Student: The target is a DUF7689 domain-containing protein from a Dehalococcoidia bacterium: MPPPPEEELEIVFPGLSGVSWEVASPQDTTYNCVAFAIGEVDRWWWPLALPASGGYWPQDSPRAETLEAFRATLQGRGFMPVEDEALVEGVSKLALFARSARVVHVAVQREDGRWASKLGTQWDIVHPLRALEGEEYGSVAAILARPTR

The starting binder is a nanobody: QVQLQESGGGLVQPGGSLRLSCAASGLTSLMDLNGWFRQAPGKEREFVAMILTGNGITDYADSVKGRFTISRDNGKNTVYLQMDSLKPEDTAVYYCAAGITFSLGYRSPTAYASWGQGTQVTVSS

Computed backbone of the complex, before any changes:
């Protein structure tokens, strides 16, 4: 049996130690953080992945790991930059995490104000936004928002 | 402790083929990223290929696309790099790497926590 992930996750993401967070899904290899953040659970969104290897990235979007490329790509799904991560009724928000000027993760805000993240090929977790900042995910570099529908 | 051991390197003529193997031990269920890098004398270590454990998604450096194939035998915890149509510029020490990455940065060596000792590939003109 695989070990419980909580201790290993708190080593990788030290900000999870001592805060309320939880695993919210089984392991699933079919979707990643970007797909999950926009409500998809059946695709692996990746700017550098080829379609033949199972990756997806919109054809007209820049294929780069930069904030600019992610903003442009997510703007195609209605997301526009906003100033902060505050919970606003009727608004869906994403957070872009960057390390060394490259986007490394995307989290989505839940209706209760906590955030959800798909961790690579592993689980969805529910967590405070900045609990994932650190060596692995860098820091929150942008917040994007669109109307909830 | 994660340990990686490469094998299969050697001397080959241009146009020839080699298959590198990387035997892994001590991997955890969070280890979802396997990669190959190479380093020629006087150059920086460069990305060659990667594979994600569970879904088989792969990526390759432009210089090797169509000639190299990464694969994994999940039952043996072994990663392979099939290298066809070899050229003198493929001469390098090849390193197997493993990581726990939840991020998009797998082309960087910093995404990998564990490394093998390397195996020499020489393509002799």
């Amino acid at each position: 049996m695989p070990p419980p992930p909580e201790e290993e996750l708190e080593i990788v993401f030290p900000g999870l130690s001592g805060v309320s967070w939880e695993v919210a899904s089984p392991q699933d290899t079919t979707y990643n953080c970007v797909a999950f953040a926009i409500g998809e659970v059946d695709r692996w969104w990746w700017p550098l992945a080829l379609p033949a290897s199972g990756g997806y990235w919109p054809q007209d979007s820049p294929r780069a790991e930069t904030l600019e490329a992610f903003r442009a790509t997510l703007q195609g799904r209605g997301f526009m930059p906003v100033e902060d991560e505050a919970l606003v009724e009727g608004v869906s928000k994403l957070a872009l995490f960057a390390r060394s000027a490259r986007v490394v993760h995307v989290a989505v805000q839940r209706e209760d104000g906590r955030w959800a993240s798909k961790l690579g090929t592993q689980w969805d977790i529910v967590h405070p936004l900045r609990a994932l900042e650190g060596e692995e995910y860098g820091s929150v570099a942008a917040i994007l928002a669109r109307p909830t529908r | 402790q994660v340990q990686l051991q490469e094998s299969g390197g050697g001397l080959v003529q241009p146009g020839g083929s080699l298959r590198l193997s990387c035997a892994a031990s001590g991997l955890t269920s969070l280890m979802d990223l396997n990669g190959w890098f190479r380093q020629a004398p006087g150059k920086e270590r460069e990305f060659v290929a990667m594979i994600l454990t569970g879904n088989g998604i792969t990526d390759y450096a432009d210089s090797v696309k169509g000639r190299f194939t990464i694969s994994r035998d999940n039952g043996k915890n072994t990663v392979y790099l099939q290298m066809d149509s070899l050229k003198p510029e493929d001469t390098a020490v090849y390193y197997c790497a493993a990581g726990i990455t939840f991020s998009l940065g797998y082309r960087s060596p910093t995404a990998y926590a564990s490394w093998g000792q390397g195996t020499q590939v020489t393509v002799s003109s």

Where do they meet?

Tutor: Every structure and binding outcome here is computed, with nothing measured. Numbering runs sequentially along each chain, without an antibody scheme.

In the binder's CDR1, Leu30 rests against target Glu8, Gln122 and Trp123, while Asp32 hydrogen-bonds to target Thr121. In CDR2, Leu52 and Ile57 touch target Trp44. In CDR3, Phe102 sits among target Leu9, Val12, Phe13, Leu119, Gln122 and Tyr137, while Leu104 and Tyr106 meet target Trp46.

Student: Taking that design as the incumbent, what do Asp32Asn, Ile57Leu and Phe102Pro do?

Tutor: The candidate ranks lower. It has no reliable pose, so explanations are inferences. Proline lacks both the aromatic ring and the backbone NH of Phe102, which may cost the packing and hydrogen bond with target Tyr137. The other substitutions could also contribute.

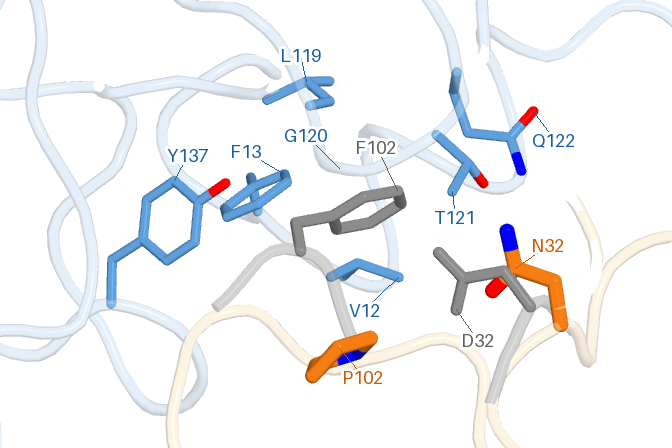
Phe102Pro and Asp32Asn near target Phe13, Thr121 and Tyr137, with old side chains gray, new ones orange and target residues blue. Only one of the repeated predictions is pictured each time, with dashes for its possible hydrogen bonds; some don't hold up in repeat predictions, and the text doesn't count them.

Student: What about Ser29Val with Tyr106His?

Tutor: Computed binding goes down, and the binder's placement is uncertain. Ser29 only grazes target Gln122, whereas Tyr106 lies against target Trp46 and hydrogen-bonds to it. The shorter histidine may not reproduce that fit.

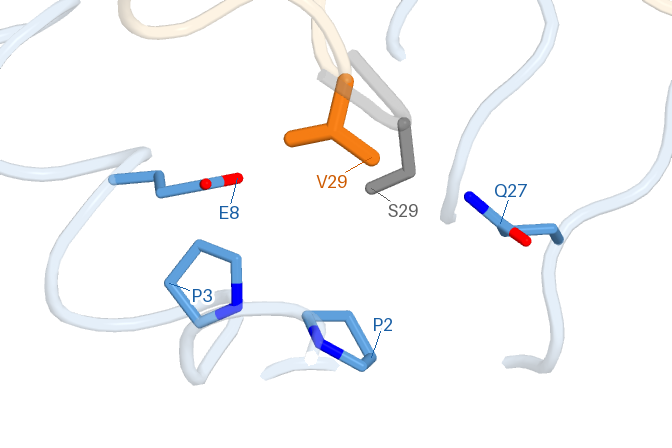
Ser29Val with target Pro2, Pro3, Glu8 and Gln27.

Student: And Thr28Tyr, Thr101Lys and Leu104Val?

Tutor: They underperform in silico, leaving no dependable pose. Neither threonine makes much contact, but Leu104 reaches target Trp46 and Phe70 and pairs its backbone with target Val104. A shorter, beta-branched side chain might fill that space poorly.

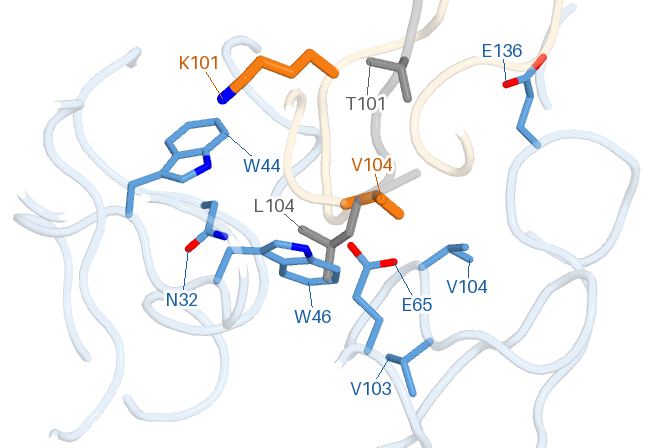
Leu104Val and Thr101Lys with target Trp44, Trp46, Val104 and Glu136.

Student: How do Leu52Arg, Phe102Tyr and Ser103Arg fare?

Tutor: They bring a large predicted loss, with the new contacts unresolved. Bulky charges replace residues lying against target Trp44, Val104 and Tyr137, and tyrosine adds a hydroxyl to a mostly nonpolar pocket. Any of these could be costly to bury.

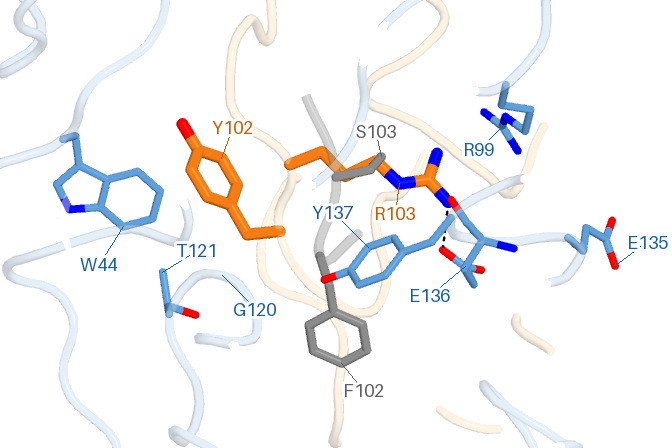
Phe102Tyr and Ser103Arg with target Arg99, Glu136 and Tyr137.

Student: What happens with Leu30Ile, Asp59Leu and Ser103Lys?

Tutor: That set is predicted to impair binding, and no trustworthy arrangement emerges. Lysine may crowd target Val104 and Tyr137 where serine fits, and isoleucine changes the shape presented to target Trp123. Asp59 only brushes target Leu48.

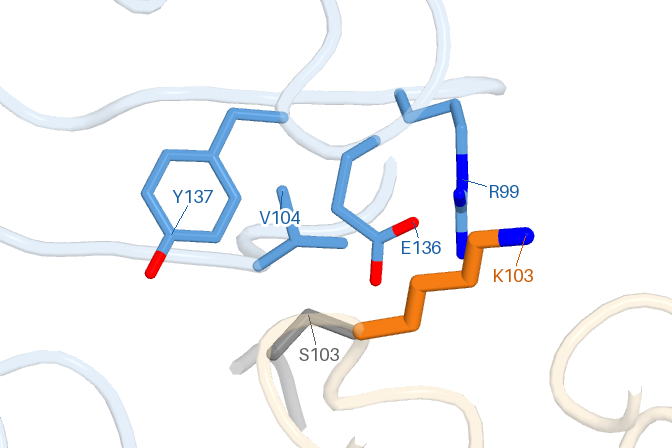
Ser103Lys beside target Arg99, Val104, Glu136 and Tyr137.

Student: And Met31Phe, Gly54Pro and Ile57Phe?

Tutor: This candidate ranks lower, without a settled pose. Met31 has no steady contact to lose. Proline could strain CDR2 beside target Thr29, or phenylalanine could be too bulky for Ile57's place against target Trp44.

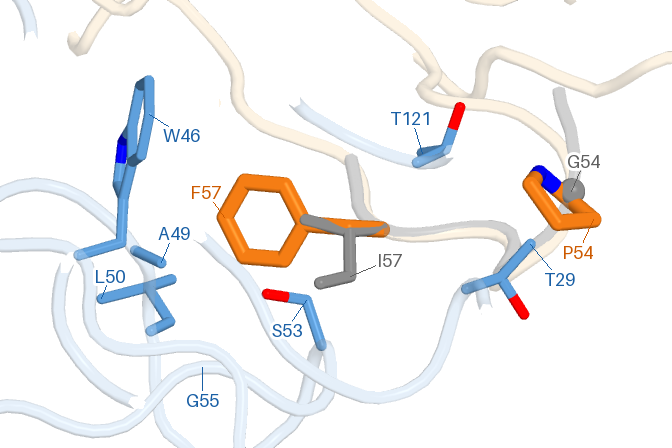
Ile57Phe and Gly54Pro with target Thr29, Trp46, Ala49 and Ser53.

Student: What if Asp32Asn is paired with Arg107Gly?

Tutor: The result is a predicted loss, with uncertain geometry. Asparagine removes the charge from the hydrogen-bond partner of target Thr121. Glycine removes the side chain resting on target Leu48 and may loosen CDR3. Their effects cannot be separated.

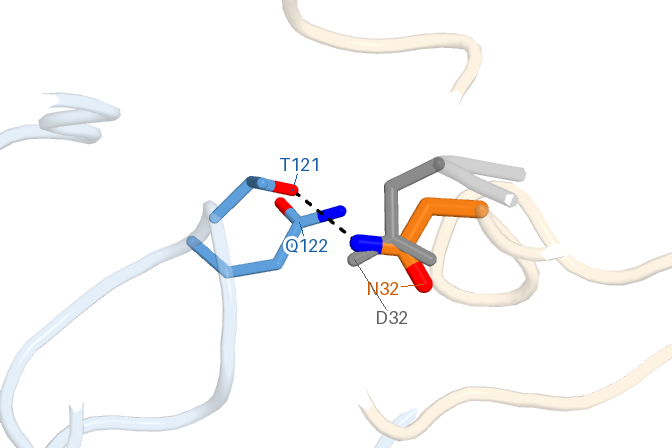
Asp32Asn beside target Thr121 and Gln122.

Student: How about Leu104Met with Gly105Ser?

Tutor: Computed binding goes up, and this candidate becomes the incumbent. Leu104's contacts with target Trp46, Phe70 and Val104 give way to methionine against target Trp44 and Trp46. A flexible, sulfur-containing chain often suits aromatic faces. Ser105 skims target Arg102 and Val104, where glycine has no steady partner, and binder Asp32 gains packing and a hydrogen bond to the backbone of target Thr121. Neither substitution earns sole credit.

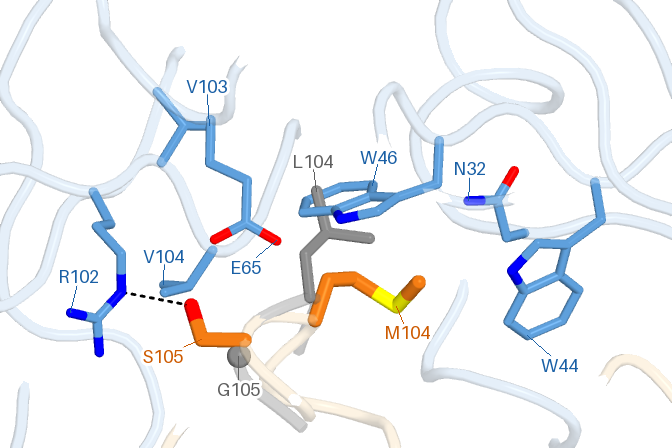
Leu104Met and Gly105Ser with target Trp44, Trp46, Arg102 and Val104.

Student: From there, what do Ile100Asn and Phe102Gln do?

Tutor: They rank far lower, and the complex cannot be placed reliably. Ile100 only grazes target Val12 and Glu136, so the likelier cost is trading Phe102's ring for a polar amide among target Leu9, Phe13 and Leu119.

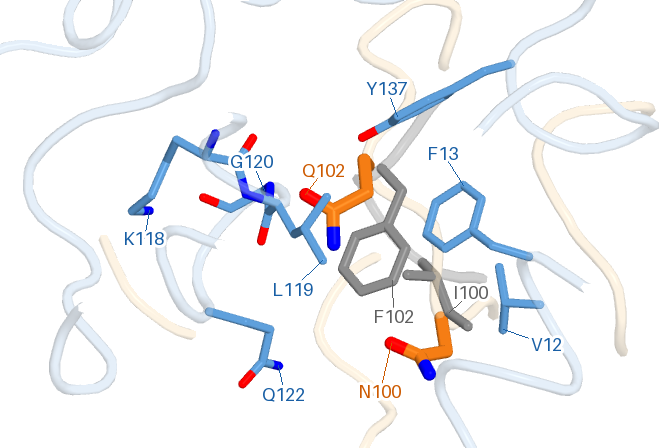
Phe102Gln and Ile100Asn with target Val12, Phe13, Leu119 and Tyr137.

Student: And Met104Leu with Thr110Asp?

Tutor: The pair underperforms in silico, and the pose shifts. Leucine keeps target Trp46 but exchanges target Trp44 for Phe70 and Val103. Thr110 hydrogen-bonds to target Arg99, while aspartate does so through its backbone, with no salt bridge appearing. Binder Ser105 gains a hydrogen bond to target Glu65, among other new contacts, but CDR2 loses contacts with target Ser53 and Gly54, and Phe102 leaves target Leu9. The losses may outweigh the gains.

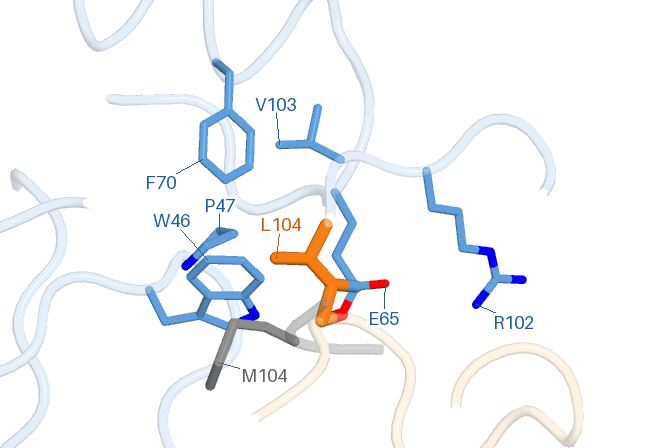
Met104Leu with target Trp46, Phe70 and Val103.

Student: What comes of Leu30Asp, Leu52Lys and Ser103Pro?

Tutor: Computed binding drops steeply, with no credible pose to inspect. Aspartate would bring a negative charge near target Glu8, lysine replaces a nonpolar partner of target Trp44, and proline could disrupt Ser103's backbone hydrogen bond to target Glu136.

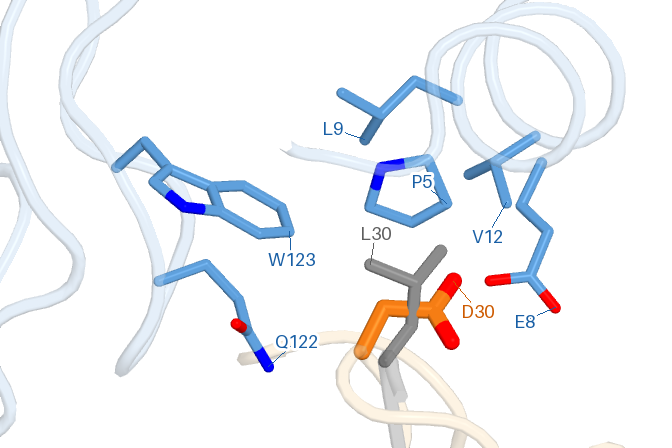
Leu30Asp with target Glu8, Leu9, Gln122 and Trp123.

Student: What about Phe102Leu and Tyr106Trp?

Tutor: They are predicted to impair binding. Of Phe102's many neighbors, leucine keeps only target Tyr137. Trp106 finds no steady partner, whereas tyrosine brushes target Trp46, Leu48 and Ala49. CDR1 also loses hydrogen bonds to target Thr121 and Gln122, suggesting a wider loosening.

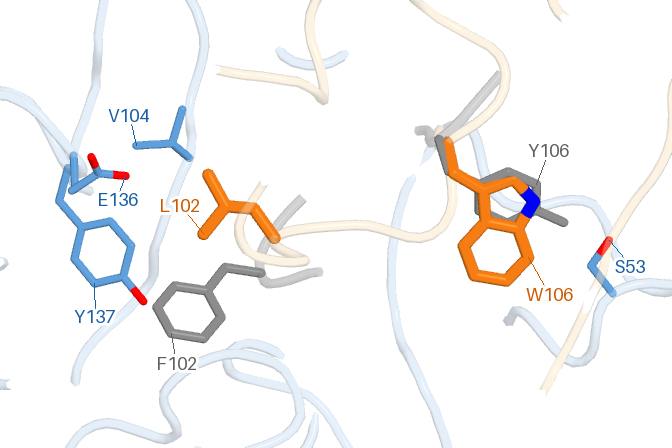
Phe102Leu and Tyr106Trp with target Ser53, Val104, Glu136 and Tyr137.

Student: And Ser29His with Gly54Val?

Tutor: This candidate ranks far lower, and its pose is undetermined. In the incumbent, Ser29's backbone hydrogen-bonds to target Gln122, and binder Gly54 just reaches target Thr29. Such light contacts do not explain so large a loss, though CDR2 may need glycine's backbone freedom.

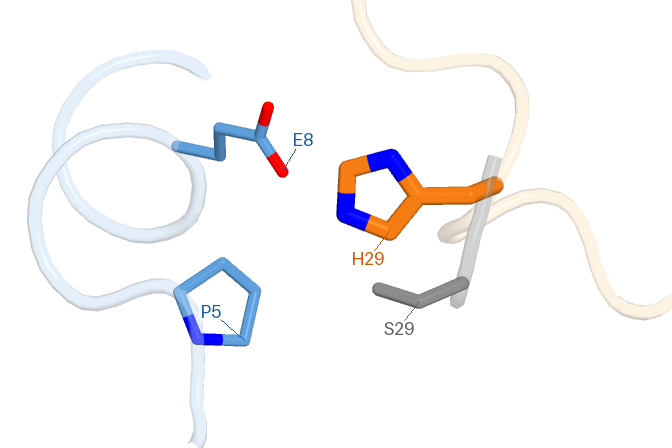
Ser29His near target Pro5 and Glu8.

Student: How does Phe102Leu do alongside Ser108Ala?

Tutor: It gives a predicted loss. Position 108 grazes target Arg102 either way. Leucine retains target Phe13, Leu119 and Tyr137 but loses the rest of the pocket and the backbone hydrogen bond, suggesting it is too small. Binder Thr101 gains contact with target Thr121, while Asp32 loses its bond to that residue's backbone.

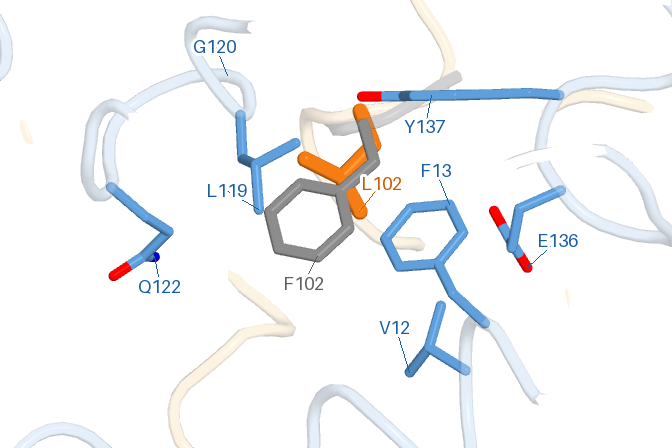
Phe102Leu with target Val12, Phe13, Leu119 and Tyr137.

Student: What about Ile100Arg, Ser103Ala and Ala111Arg?

Tutor: This candidate strongly outperforms the incumbent in silico and replaces it. Where isoleucine only grazes, Arg100 lies against target Val12 and forms a salt bridge with target Glu136. Arg111, replacing an alanine with no steady contact, also pairs with that glutamate, despite the like charge of target Arg99 nearby. Ala103 gives up a backbone hydrogen bond to target Glu136 but nestles against it and Tyr137.

Elsewhere, CDR2 gains backbone hydrogen bonds to target Thr29 and Leu50, and binder Asp32 trades its bond to the backbone of target Thr121 for one to target Gln122. Charge pairing is a plausible explanation, but the substitutions arrive together.

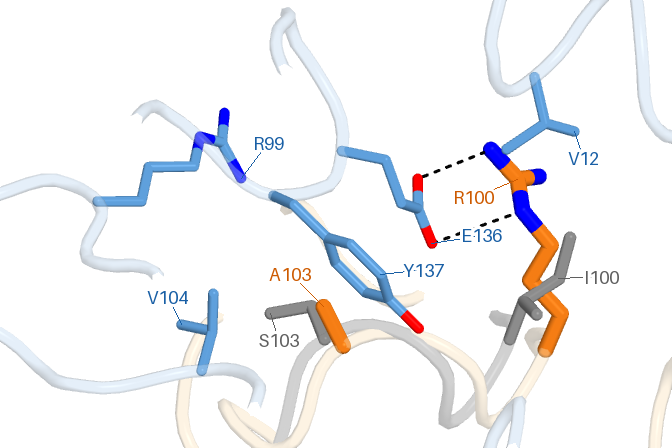
Ser103Ala and Ile100Arg with target Val12, Arg99, Glu136 and Tyr137.

Student: On that background, what do Ile57Tyr and Met104Gln do?

Tutor: Computed binding goes down sharply. The incumbent's Met104 touches target Asn32, Cys33, Trp44, Trp46 and Val104. Glutamine stays by the tryptophans and hydrogen-bonds to target Asn32 and Trp44, but loses the backbone pairing with target Val104. Tyr57 touches target Ser53 in place of Trp44, Ala49 and Gly54, and CDR2 loses backbone hydrogen bonds, although CDR1 gains contacts. New polar bonds apparently do not repay the lost fit.

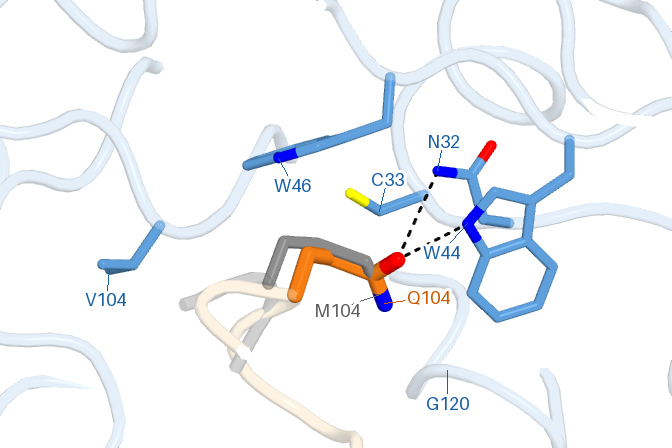
Met104Gln with target Asn32, Cys33, Trp44, Trp46 and Val104.

Student: And Phe102Trp with Ala103Phe?

Tutor: That is a large predicted loss. Tryptophan keeps most of the pocket contacts and the backbone hydrogen bond, while Phe103 keeps target Glu136 but loses Tyr137. Binder Gly54 and Thr101 lose hydrogen bonds, and Met104 parts from target Asn32. The extra bulk may displace neighboring parts of the interface.

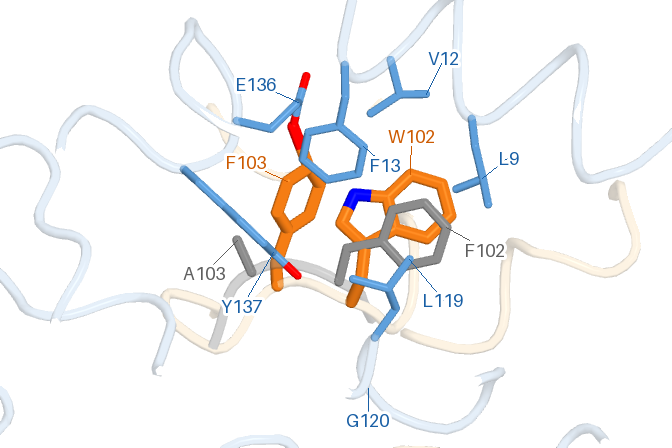
Phe102Trp and Ala103Phe with target Phe13, Leu119, Glu136 and Tyr137.

Student: How do Leu30Val, Leu52Gly and Gly56Pro fare?

Tutor: They rank far lower, with no convincing pose. Valine shortens the reach toward target Trp123, glycine removes a side chain from target Trp44's surroundings, and proline may distort CDR2 near target Ser53.

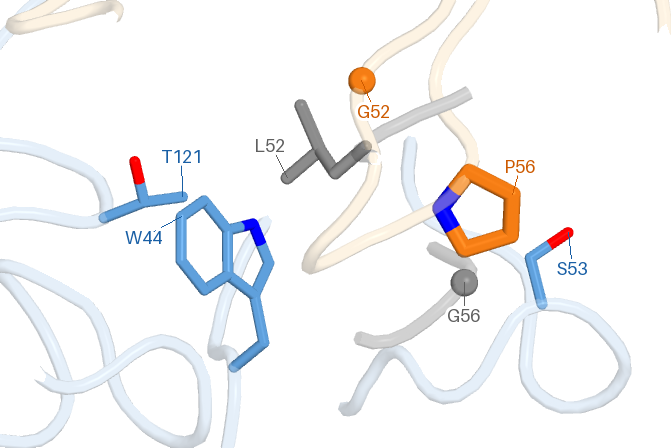
Gly56Pro and Leu52Gly with target Trp44, Ser53 and Thr121.

Student: Which design is best overall?

Tutor: The incumbent carrying Ile100Arg, Ser103Ala, Leu104Met, Gly105Ser and Ala111Arg ranks far above the start and has a confidently predicted interface. Its sequence is: QVQLQESGGGLVQPGGSLRLSCAASGLTSLMDLNGWFRQAPGKEREFVAMILTGNGITDYADSVKGRFTISRDNGKNTVYLQMDSLKPEDTAVYYCAAGRTFAMSYRSPTRYASWGQGTQVTVSS

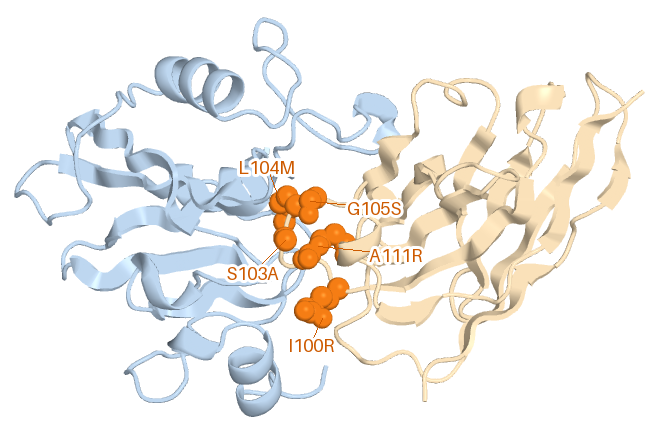
The whole final complex, with the target pale blue, the binder pale orange and side chains that differ from the start as orange spheres.

Student: So what does this target want from a binder?

Tutor: The predictions favor phenylalanine at binder position 102, in the pocket around target Phe13, Leu119 and Tyr137, followed by a small residue at 103. They favor methionine at 104 against target Trp44 and Trp46, accompanied by Ser105, and arginines at 100 and 111 facing target Glu136. Around that core, the best design keeps Leu30 against target Trp123, Asp32 bonding to target Thr121 and Gln122, and Leu52 and Ile57 on target Trp44.

Substitutions always come in groups here, so each preference is an inference. Still, the predictions argue against replacing binder Phe102, adding bulk at 103, putting charges at 30 or 52 or aromatic rings at 57, making 104 polar, and restricting the CDR2 glycines.